# Side-chain changes in a minibinder against a Leptotrichia OmpA family protein

The target, an OmpA family protein from Leptotrichia or possibly one domain of it: MIIRGFPVNKEEVTEIEKREIKEEIEYLLNVFLENEEFVIIGYADETEKNKKKLSFSRAEKMSEFLKQNGLRKDIKITKMIGKGSENPIDTNDTEIGRYNNRRVEILLKTGEVKKIDIEKLLNQLKDE

The starting binder, 78 residues in three helices: SLLRILSRLIEFVPQAENSSEPNAQYLRYVKRVVKYYAKAKKLSGKAKEEARRKVEKYKRLAEQTWEKVLEARRKAAQ

In silico complex, binder last:
Amino acid sequence: MIIRGFPVNKEEVTEIEKREIKEEIEYLLNVFLENEEFVIIGYADETEKNKKKLSFSRAEKMSEFLKQNGLRKDIKITKMIGKGSENPIDTNDTEIGRYNNRRVEILLKTGEVKKIDIEKLLNQLKDE
Amino acid sequence: SLLRILSRLIEFVPQAENSSEPNAQYLRYVKRVVKYYAKAKKLSGKAKEEARRKVEKYKRLAEQTWEKVLEARRKAAQ
């Protein structure tokens, strides 16, 4: 899972992004995953200062944010990594590309999913 | 929306360190159930019946794939 929205040289995402992450905790992470552990990897863009330290701080702050905002206690965050500007997913030559590189990646240990009660799920769609 | 959430899980789950193929396939079938259920609500006549048949088809495939998920978990626990 990729989380973007880090301003240049900042450890935390914007307040808008924090709101979106809270929704993802509730609906994506807590509802559908089973027997799971997270590794959190921070990244910087090529132009940022102290890239290794900054990228690690992004991972650390994201871990704290998830725990404080209702991530299930049985989902363990076992590792936080800062990779600086390694493994870019877009060009560092444009602001849009650099924005995409300023990110945190959440990696799953198992990718195990809960059995979904399909009838209950469809009933929720009926009520919408 | 639910379809967007399922699409993100389908992309995310296979990237796991110890990923097992049936977990993502299970989610793909569940997503298809949701897709055709929503589609059927907007249709009538033969098109509605076709969409309903796909709902039942993908429910059955999801159940069969869940058995493979359970099998993969038993092997990983050995």

The site combines helical target residues (Glu24, Leu28, Phe32 and the stretch from Ile118 to Lys126), strand residues (Met1, Ile106, Leu108) and a loop from Gly111 to Ile116. The binder's first helix meets Leu28 and Phe32, while its other helices follow the target loop toward Leu122.

All structures and outcomes here are computed predictions, untested by experiment. Each mutant is made from, and compared with, the best design so far, the incumbent. Changed positions always belong to the binder.

## Serine in place of Leu27

If serine replaces Leu27, binding is predicted to weaken greatly. This second-helix leucine rests on the target's Val113, and the mutant yields no reliable bound structure. A small polar side chain probably cannot supply the same hydrophobic packing.

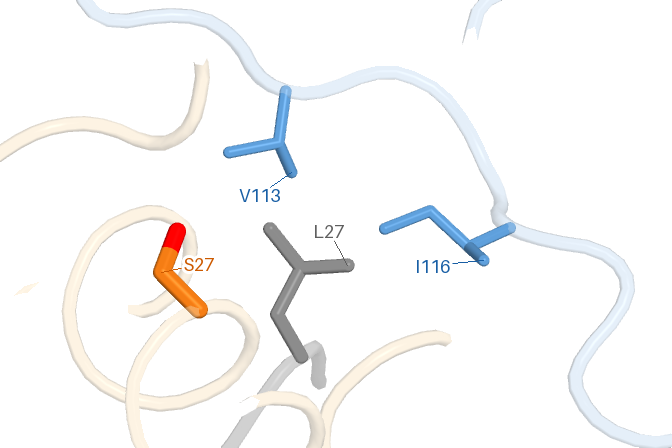
Serine in place of Leu27 beside target Val113 and Ile116, with the old side chain gray, the new one orange and target residues blue. The close-ups each come from a single predicted structure, whose polar contacts are dashed; the description keeps to bonds found in a majority of the models.

## Threonine in place of Ile5, proline in place of Leu27

The Thr5 and Pro27 mutant looks like a step backward in predicted binding. In the first helix, Thr5 keeps the target's Leu28 but loses Phe32, while Pro27 lets go of target Val113. Lost nonpolar surface or proline's disruption of a helix could each be responsible.

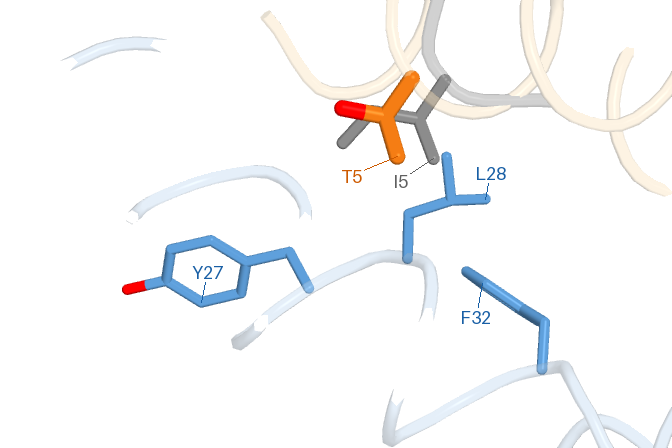
Threonine in place of Ile5, with target Tyr27, Leu28 and Phe32.

## Arginine in place of Phe12, tyrosine in place of Lys59

Relative to the incumbent, Arg12 with Tyr59 makes a poorer predicted binder. Phe12, ending the first helix, covers the target's Met1, Ile106 and Leu108. Arginine keeps Met1 and reaches Leu28 but abandons the other two, perhaps because charge suits this oily patch poorly. In the third helix, Tyr59 still touches target Ile118 but forfeits the salt bridge to Glu119, so either change may be costly.

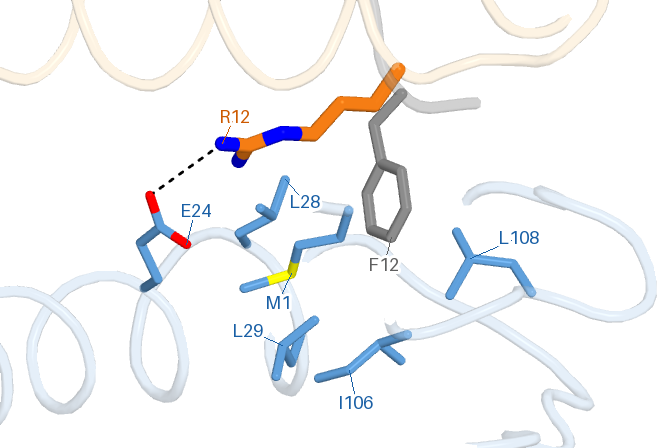
Arginine in place of Phe12, with target Met1, Leu28, Ile106 and Leu108.

## Glutamate in place of Trp66

Introduced into the third helix, Glu66 lowers the computed affinity. Tryptophan lies against the target's Lys114 and Lys115, whereas glutamate forms a salt bridge with Lys115 and leaves Lys114. A broad ring against the lysines' hydrocarbon stems seems worth more than an exposed charge pair.

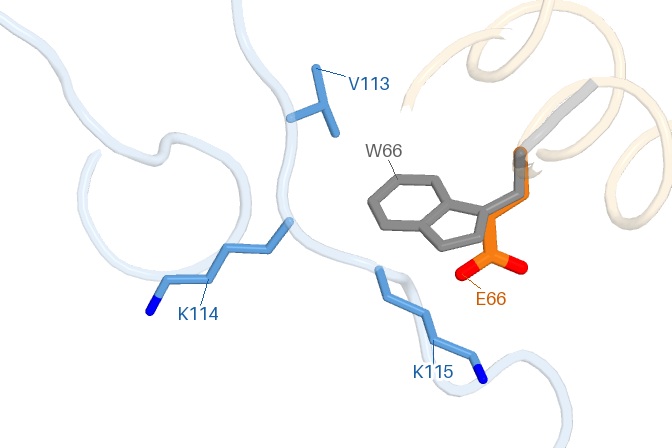
Glutamate in place of Trp66, with target Val113, Lys114 and Lys115.

## Aspartate in place of Asn18, lysine in place of Leu27

With Asp18 and Lys27, the modelled binder holds the target far less tightly. Loop residue 18 loses its backbone hydrogen bond to the target's Lys109, residue 27 leaves Val113, and the binder shifts position. The effects cannot be separated, but every mutant replacing Leu27 has fared worse, suggesting that its packing matters.

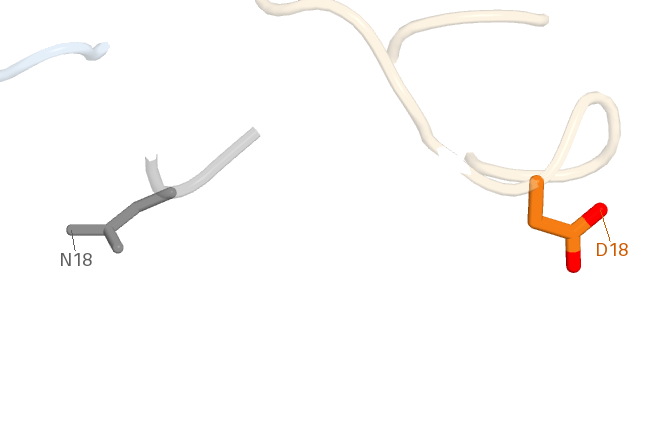
Aspartate in place of Asn18, with the old binder overlaid on the new pose and no target residue near enough to draw.

## Phenylalanine in place of Tyr37

If phenylalanine replaces Tyr37, predicted binding stays about the same. The second-helix ring still sits on the target's Leu122 and Leu125 and also meets Lys126. The hydroxyl appears dispensable.

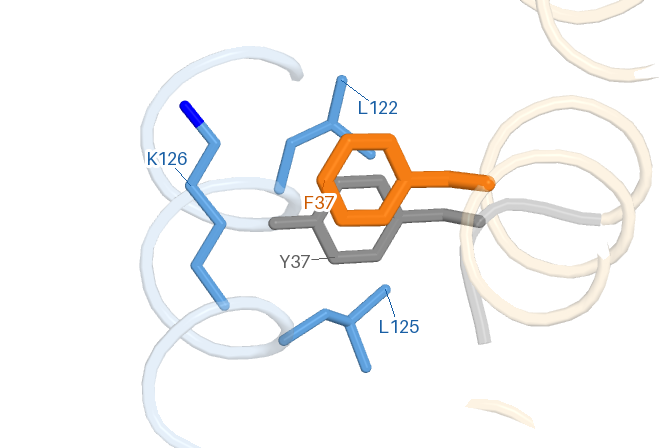
Phenylalanine in place of Tyr37, with target Leu122, Leu125 and Lys126.

## Aspartate in place of Ser7, tyrosine in place of Trp66

The Asp7 and Tyr66 mutant looks like an improvement in predicted binding. First-helix position 7 makes no lasting target contact before or after. Tyr66 preserves the packing on the target's Lys114 and Lys115 and adds hydrogen bonds to the backbone of Val113 and Lys115. A ring with a hydroxyl plausibly suits this exposed loop, although Asp7 could contribute indirectly. Both changes carry forward in the new incumbent.

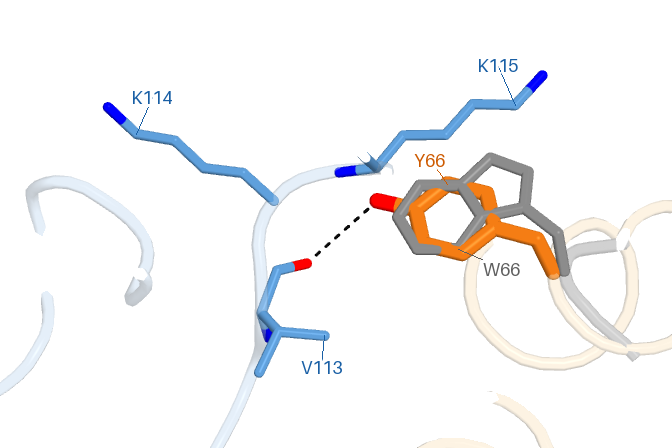
Tyrosine in place of Trp66, with target Val113, Lys114 and Lys115.

## Aspartate in place of Glu63

Relative to the incumbent, Asp63 makes an equivalent predicted binder. Glutamate at this third-helix position has no stable target contact, and aspartate only grazes the target's Lys115, so probably little is at stake. The change is not kept.

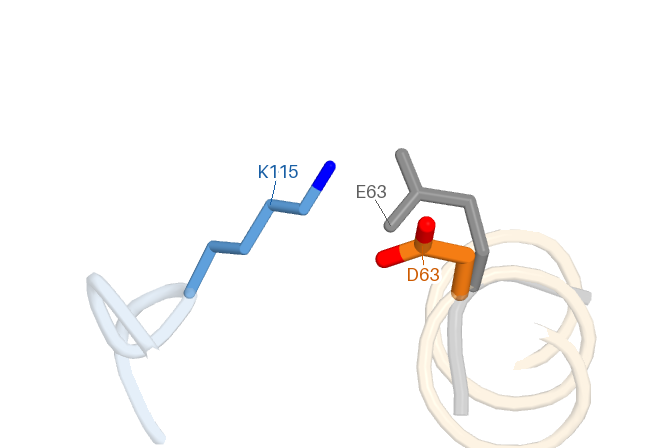
Aspartate in place of Glu63, with target Lys115.

## Tyrosine in place of Leu9, leucine in place of Lys59

Introduced together, Tyr9 and Leu59 compromise the computed affinity. Leu9, in the first helix, nestles against the target's Leu28 and Phe32. Tyrosine keeps both, reaches Leu33 and hydrogen bonds to the Phe32 backbone. Leu59 retains target Ile118 but cannot pair with Glu119. Crowding by the ring or the missing salt bridge might outweigh the added contacts.

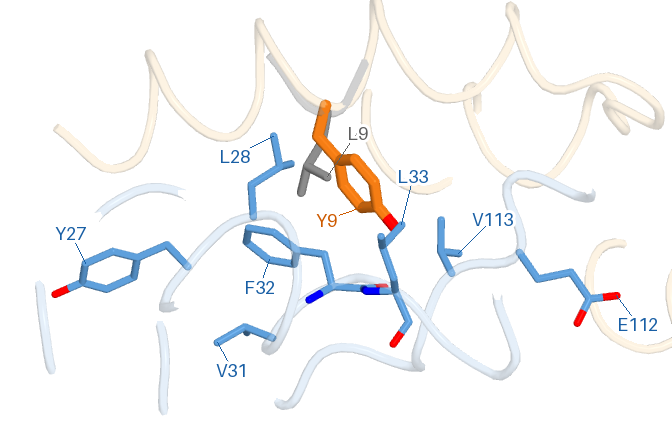
Tyrosine in place of Leu9, with target residues including Leu28, Phe32 and Leu33.

## Lysine in place of Tyr37, tryptophan in place of Tyr66

With Lys37 and Trp66, the binder is predicted to hold the target about as tightly. Lys37 keeps the target's Leu122 and trades Leu125 and Lys126 for a salt bridge to Glu119. Trp66 keeps the lysine packing but loses tyrosine's backbone hydrogen bonds. The effects may cancel, or both may be small. Neither change is kept.

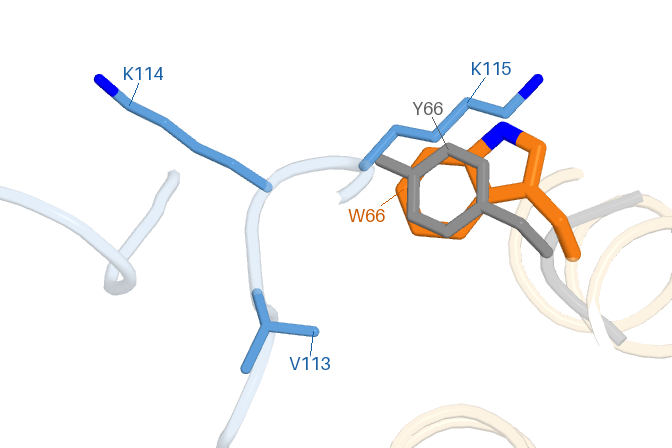
Tryptophan in place of Tyr66, with target Val113, Lys114 and Lys115.

## Tyrosine in place of Phe12, lysine in place of Ala16

If Tyr12 and Lys16 are introduced, binding is expected to weaken. Tyr12 retains the target's Met1 and Leu108, adds Leu28 and Leu29, and hydrogen bonds to Glu24. In the binder's loop, however, Lys16 loses alanine's fit against target Leu108 and Thr110, and neighbouring backbone bonds to Leu108 and Lys109 disappear. Either change might dislodge that loop.

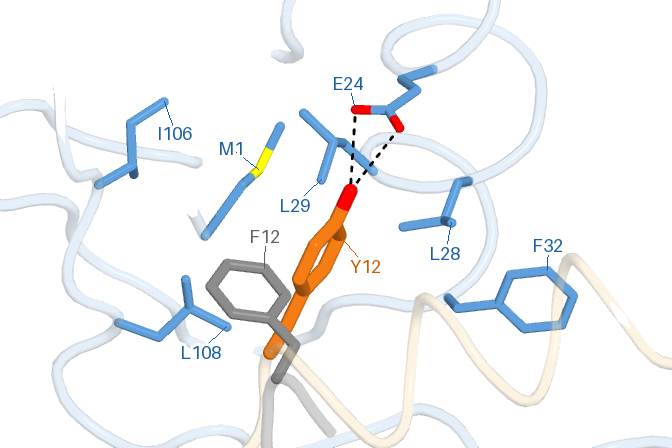
Tyrosine in place of Phe12, with target residues including Met1, Glu24, Leu28 and Leu108.

## Lysine in place of Val13

The Lys13 mutant looks like a large step backward in predicted binding. Valine in this loop sits on the target's Gly111. Lysine instead makes a backbone hydrogen bond with Leu108, while the binder's Ala16 and Glu17 lose their hold on that residue. The long, charged side chain may force a less favorable loop arrangement.

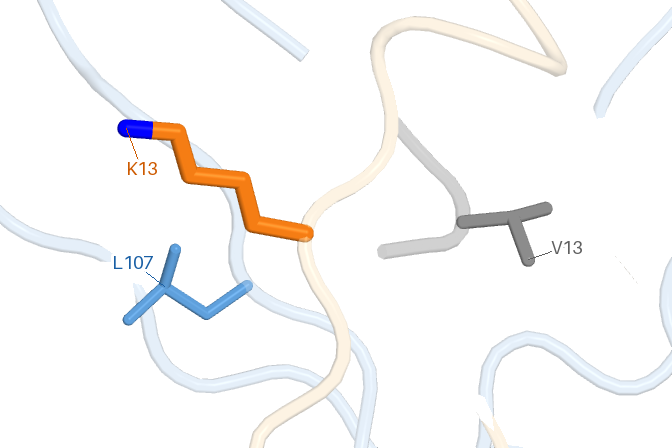
Lysine in place of Val13, with target Leu107 and the old binder overlaid on the new pose.

## Tyrosine in place of Leu9, alone

Relative to the incumbent, Tyr9 alone makes a much poorer predicted binder. It touches the target's Leu28 and Leu33 but loses Phe32. Tyrosine is therefore harmful without any change at Lys59, perhaps because it fits this hollow less well than leucine. The contacts do not establish why the version with Leu59 suffers less.

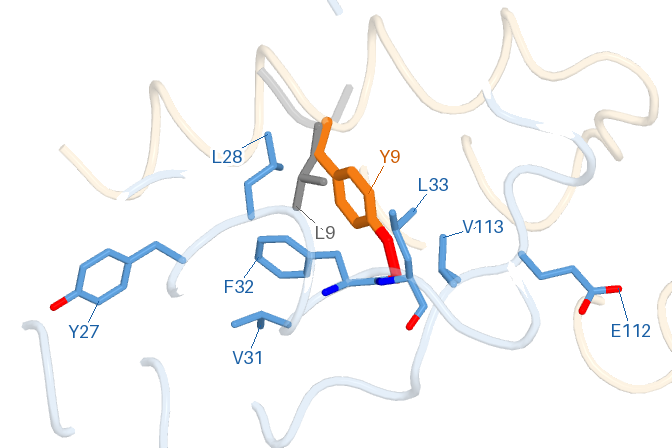
Tyrosine in place of Leu9 as a single change, with target residues including Leu28, Phe32 and Leu33.

## Lysine in place of Glu17, lysine in place of Arg73

Introduced together, Lys17 and Lys73 reduce the computed affinity. Loop residue 17 gives up its backbone bonds to the target's Leu108 and Lys109, possibly repelled by that lysine. In the third helix, Lys73 still touches target Glu112, but its salt bridge moves to Glu34. Either change could explain the decline.

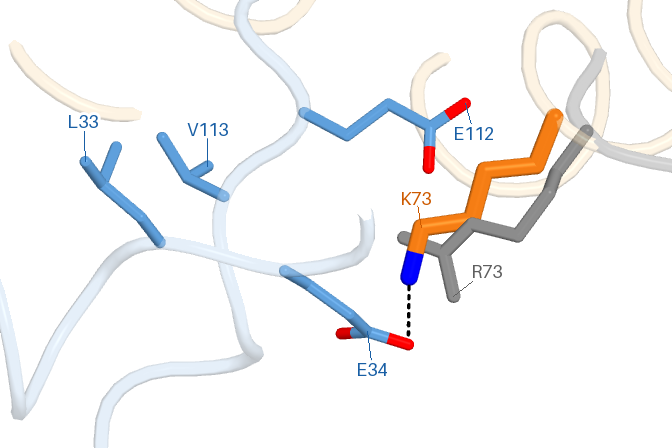
Lysine in place of Arg73, with target Leu33, Glu34, Glu112 and Val113.

## Leucine in place of Asn18

With Leu18, the modelled binder holds the target far more tightly. Yet leucine makes no persistent target contact, and asparagine's backbone bond to the target's Lys109 is gone. The binder's Val13 and Ala16 also release target Gly111 and Leu108.

The gains lie in the first helix. Binder Leu6 meets target Phe32, and binder Arg8 leaves Leu28 to lie against Met1 and hydrogen bond to the Ile2 backbone. Leucine may reshape the loop so that this helix seats better, though similar gains appear in weaker mutants, so the contacts explain the result only partly. Leu18 carries forward in the new incumbent.

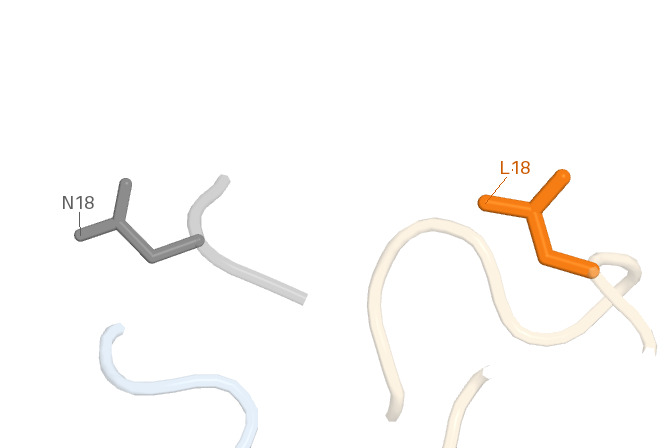
Leucine in place of Asn18, with the old binder overlaid on the new pose and no target residue near enough to draw.

## Glutamine in place of Glu21

If glutamine replaces Glu21, predicted binding weakens sharply. This loop glutamate only brushes the target's Gly111, and glutamine loses even that. The binder's Ile5, Leu6 and Pro14 also part from target Leu28, Phe32 and Gly111, respectively. So faint a direct contact cannot explain the drop; the charge may help organize the loop.

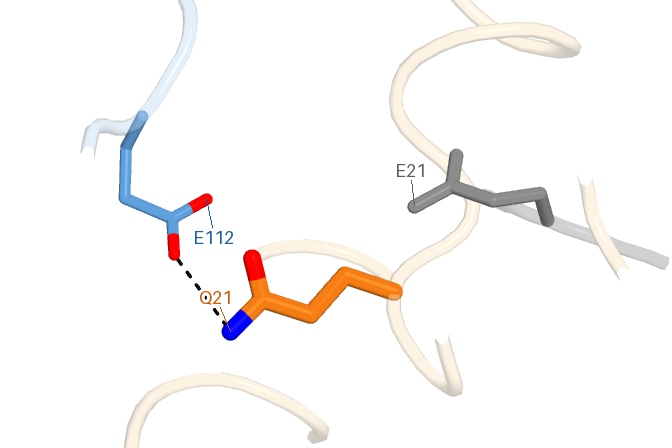
Glutamine in place of Glu21, with target Glu112 and the old binder overlaid on the new pose.

## The final design and what the target wants

The best design carries Asp7, Leu18 and Tyr66: SLLRILDRLIEFVPQAELSSEPNAQYLRYVKRVVKYYAKAKKLSGKAKEEARRKVEKYKRLAEQTYEKVLEARRKAAQ

It is predicted to bind far better than the starting binder, with a confidently modelled interface.

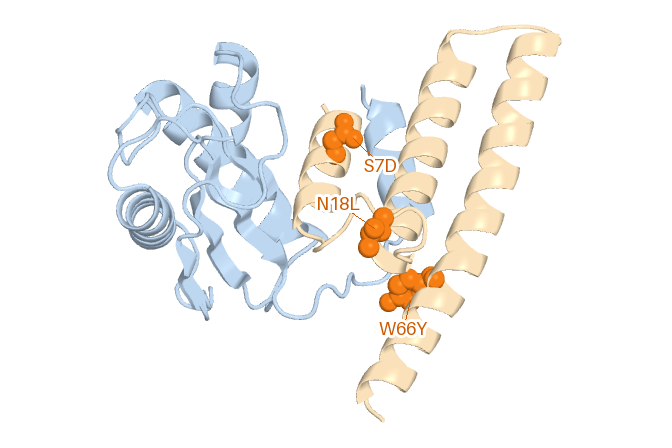
The final complex, with the target pale blue, the binder pale orange and the side chains that differ from the start as orange spheres.

The predictions favor a hydrophobic first helix, with binder Ile5, Leu6 and Leu9 on the target's Phe32 and nearby leucines, and binder Phe12 over target Met1, Ile106 and Leu108. At the edge, binder Arg4 and Arg8 pair with target Glu24.

Along the target's loop, they favor leucine at binder position 27 against Val113 and an aromatic ring at 66 against Lys114 and Lys115, perhaps best a tyrosine that also bonds to the backbone. Binder Lys59 and Arg73 complement target Glu119 and Glu112, though neither is tested alone. Positions 37 and 63 appear tolerant of conservative changes.

In the binder's own loop, the predictions favor Val13, Leu18 and Glu21, despite their sparse direct contact in the final complex. They argue against tyrosine at 9, lysine at 13, glutamine at 21, serine at 27 and glutamate at 66, and more tentatively against lysine at 16 or 17.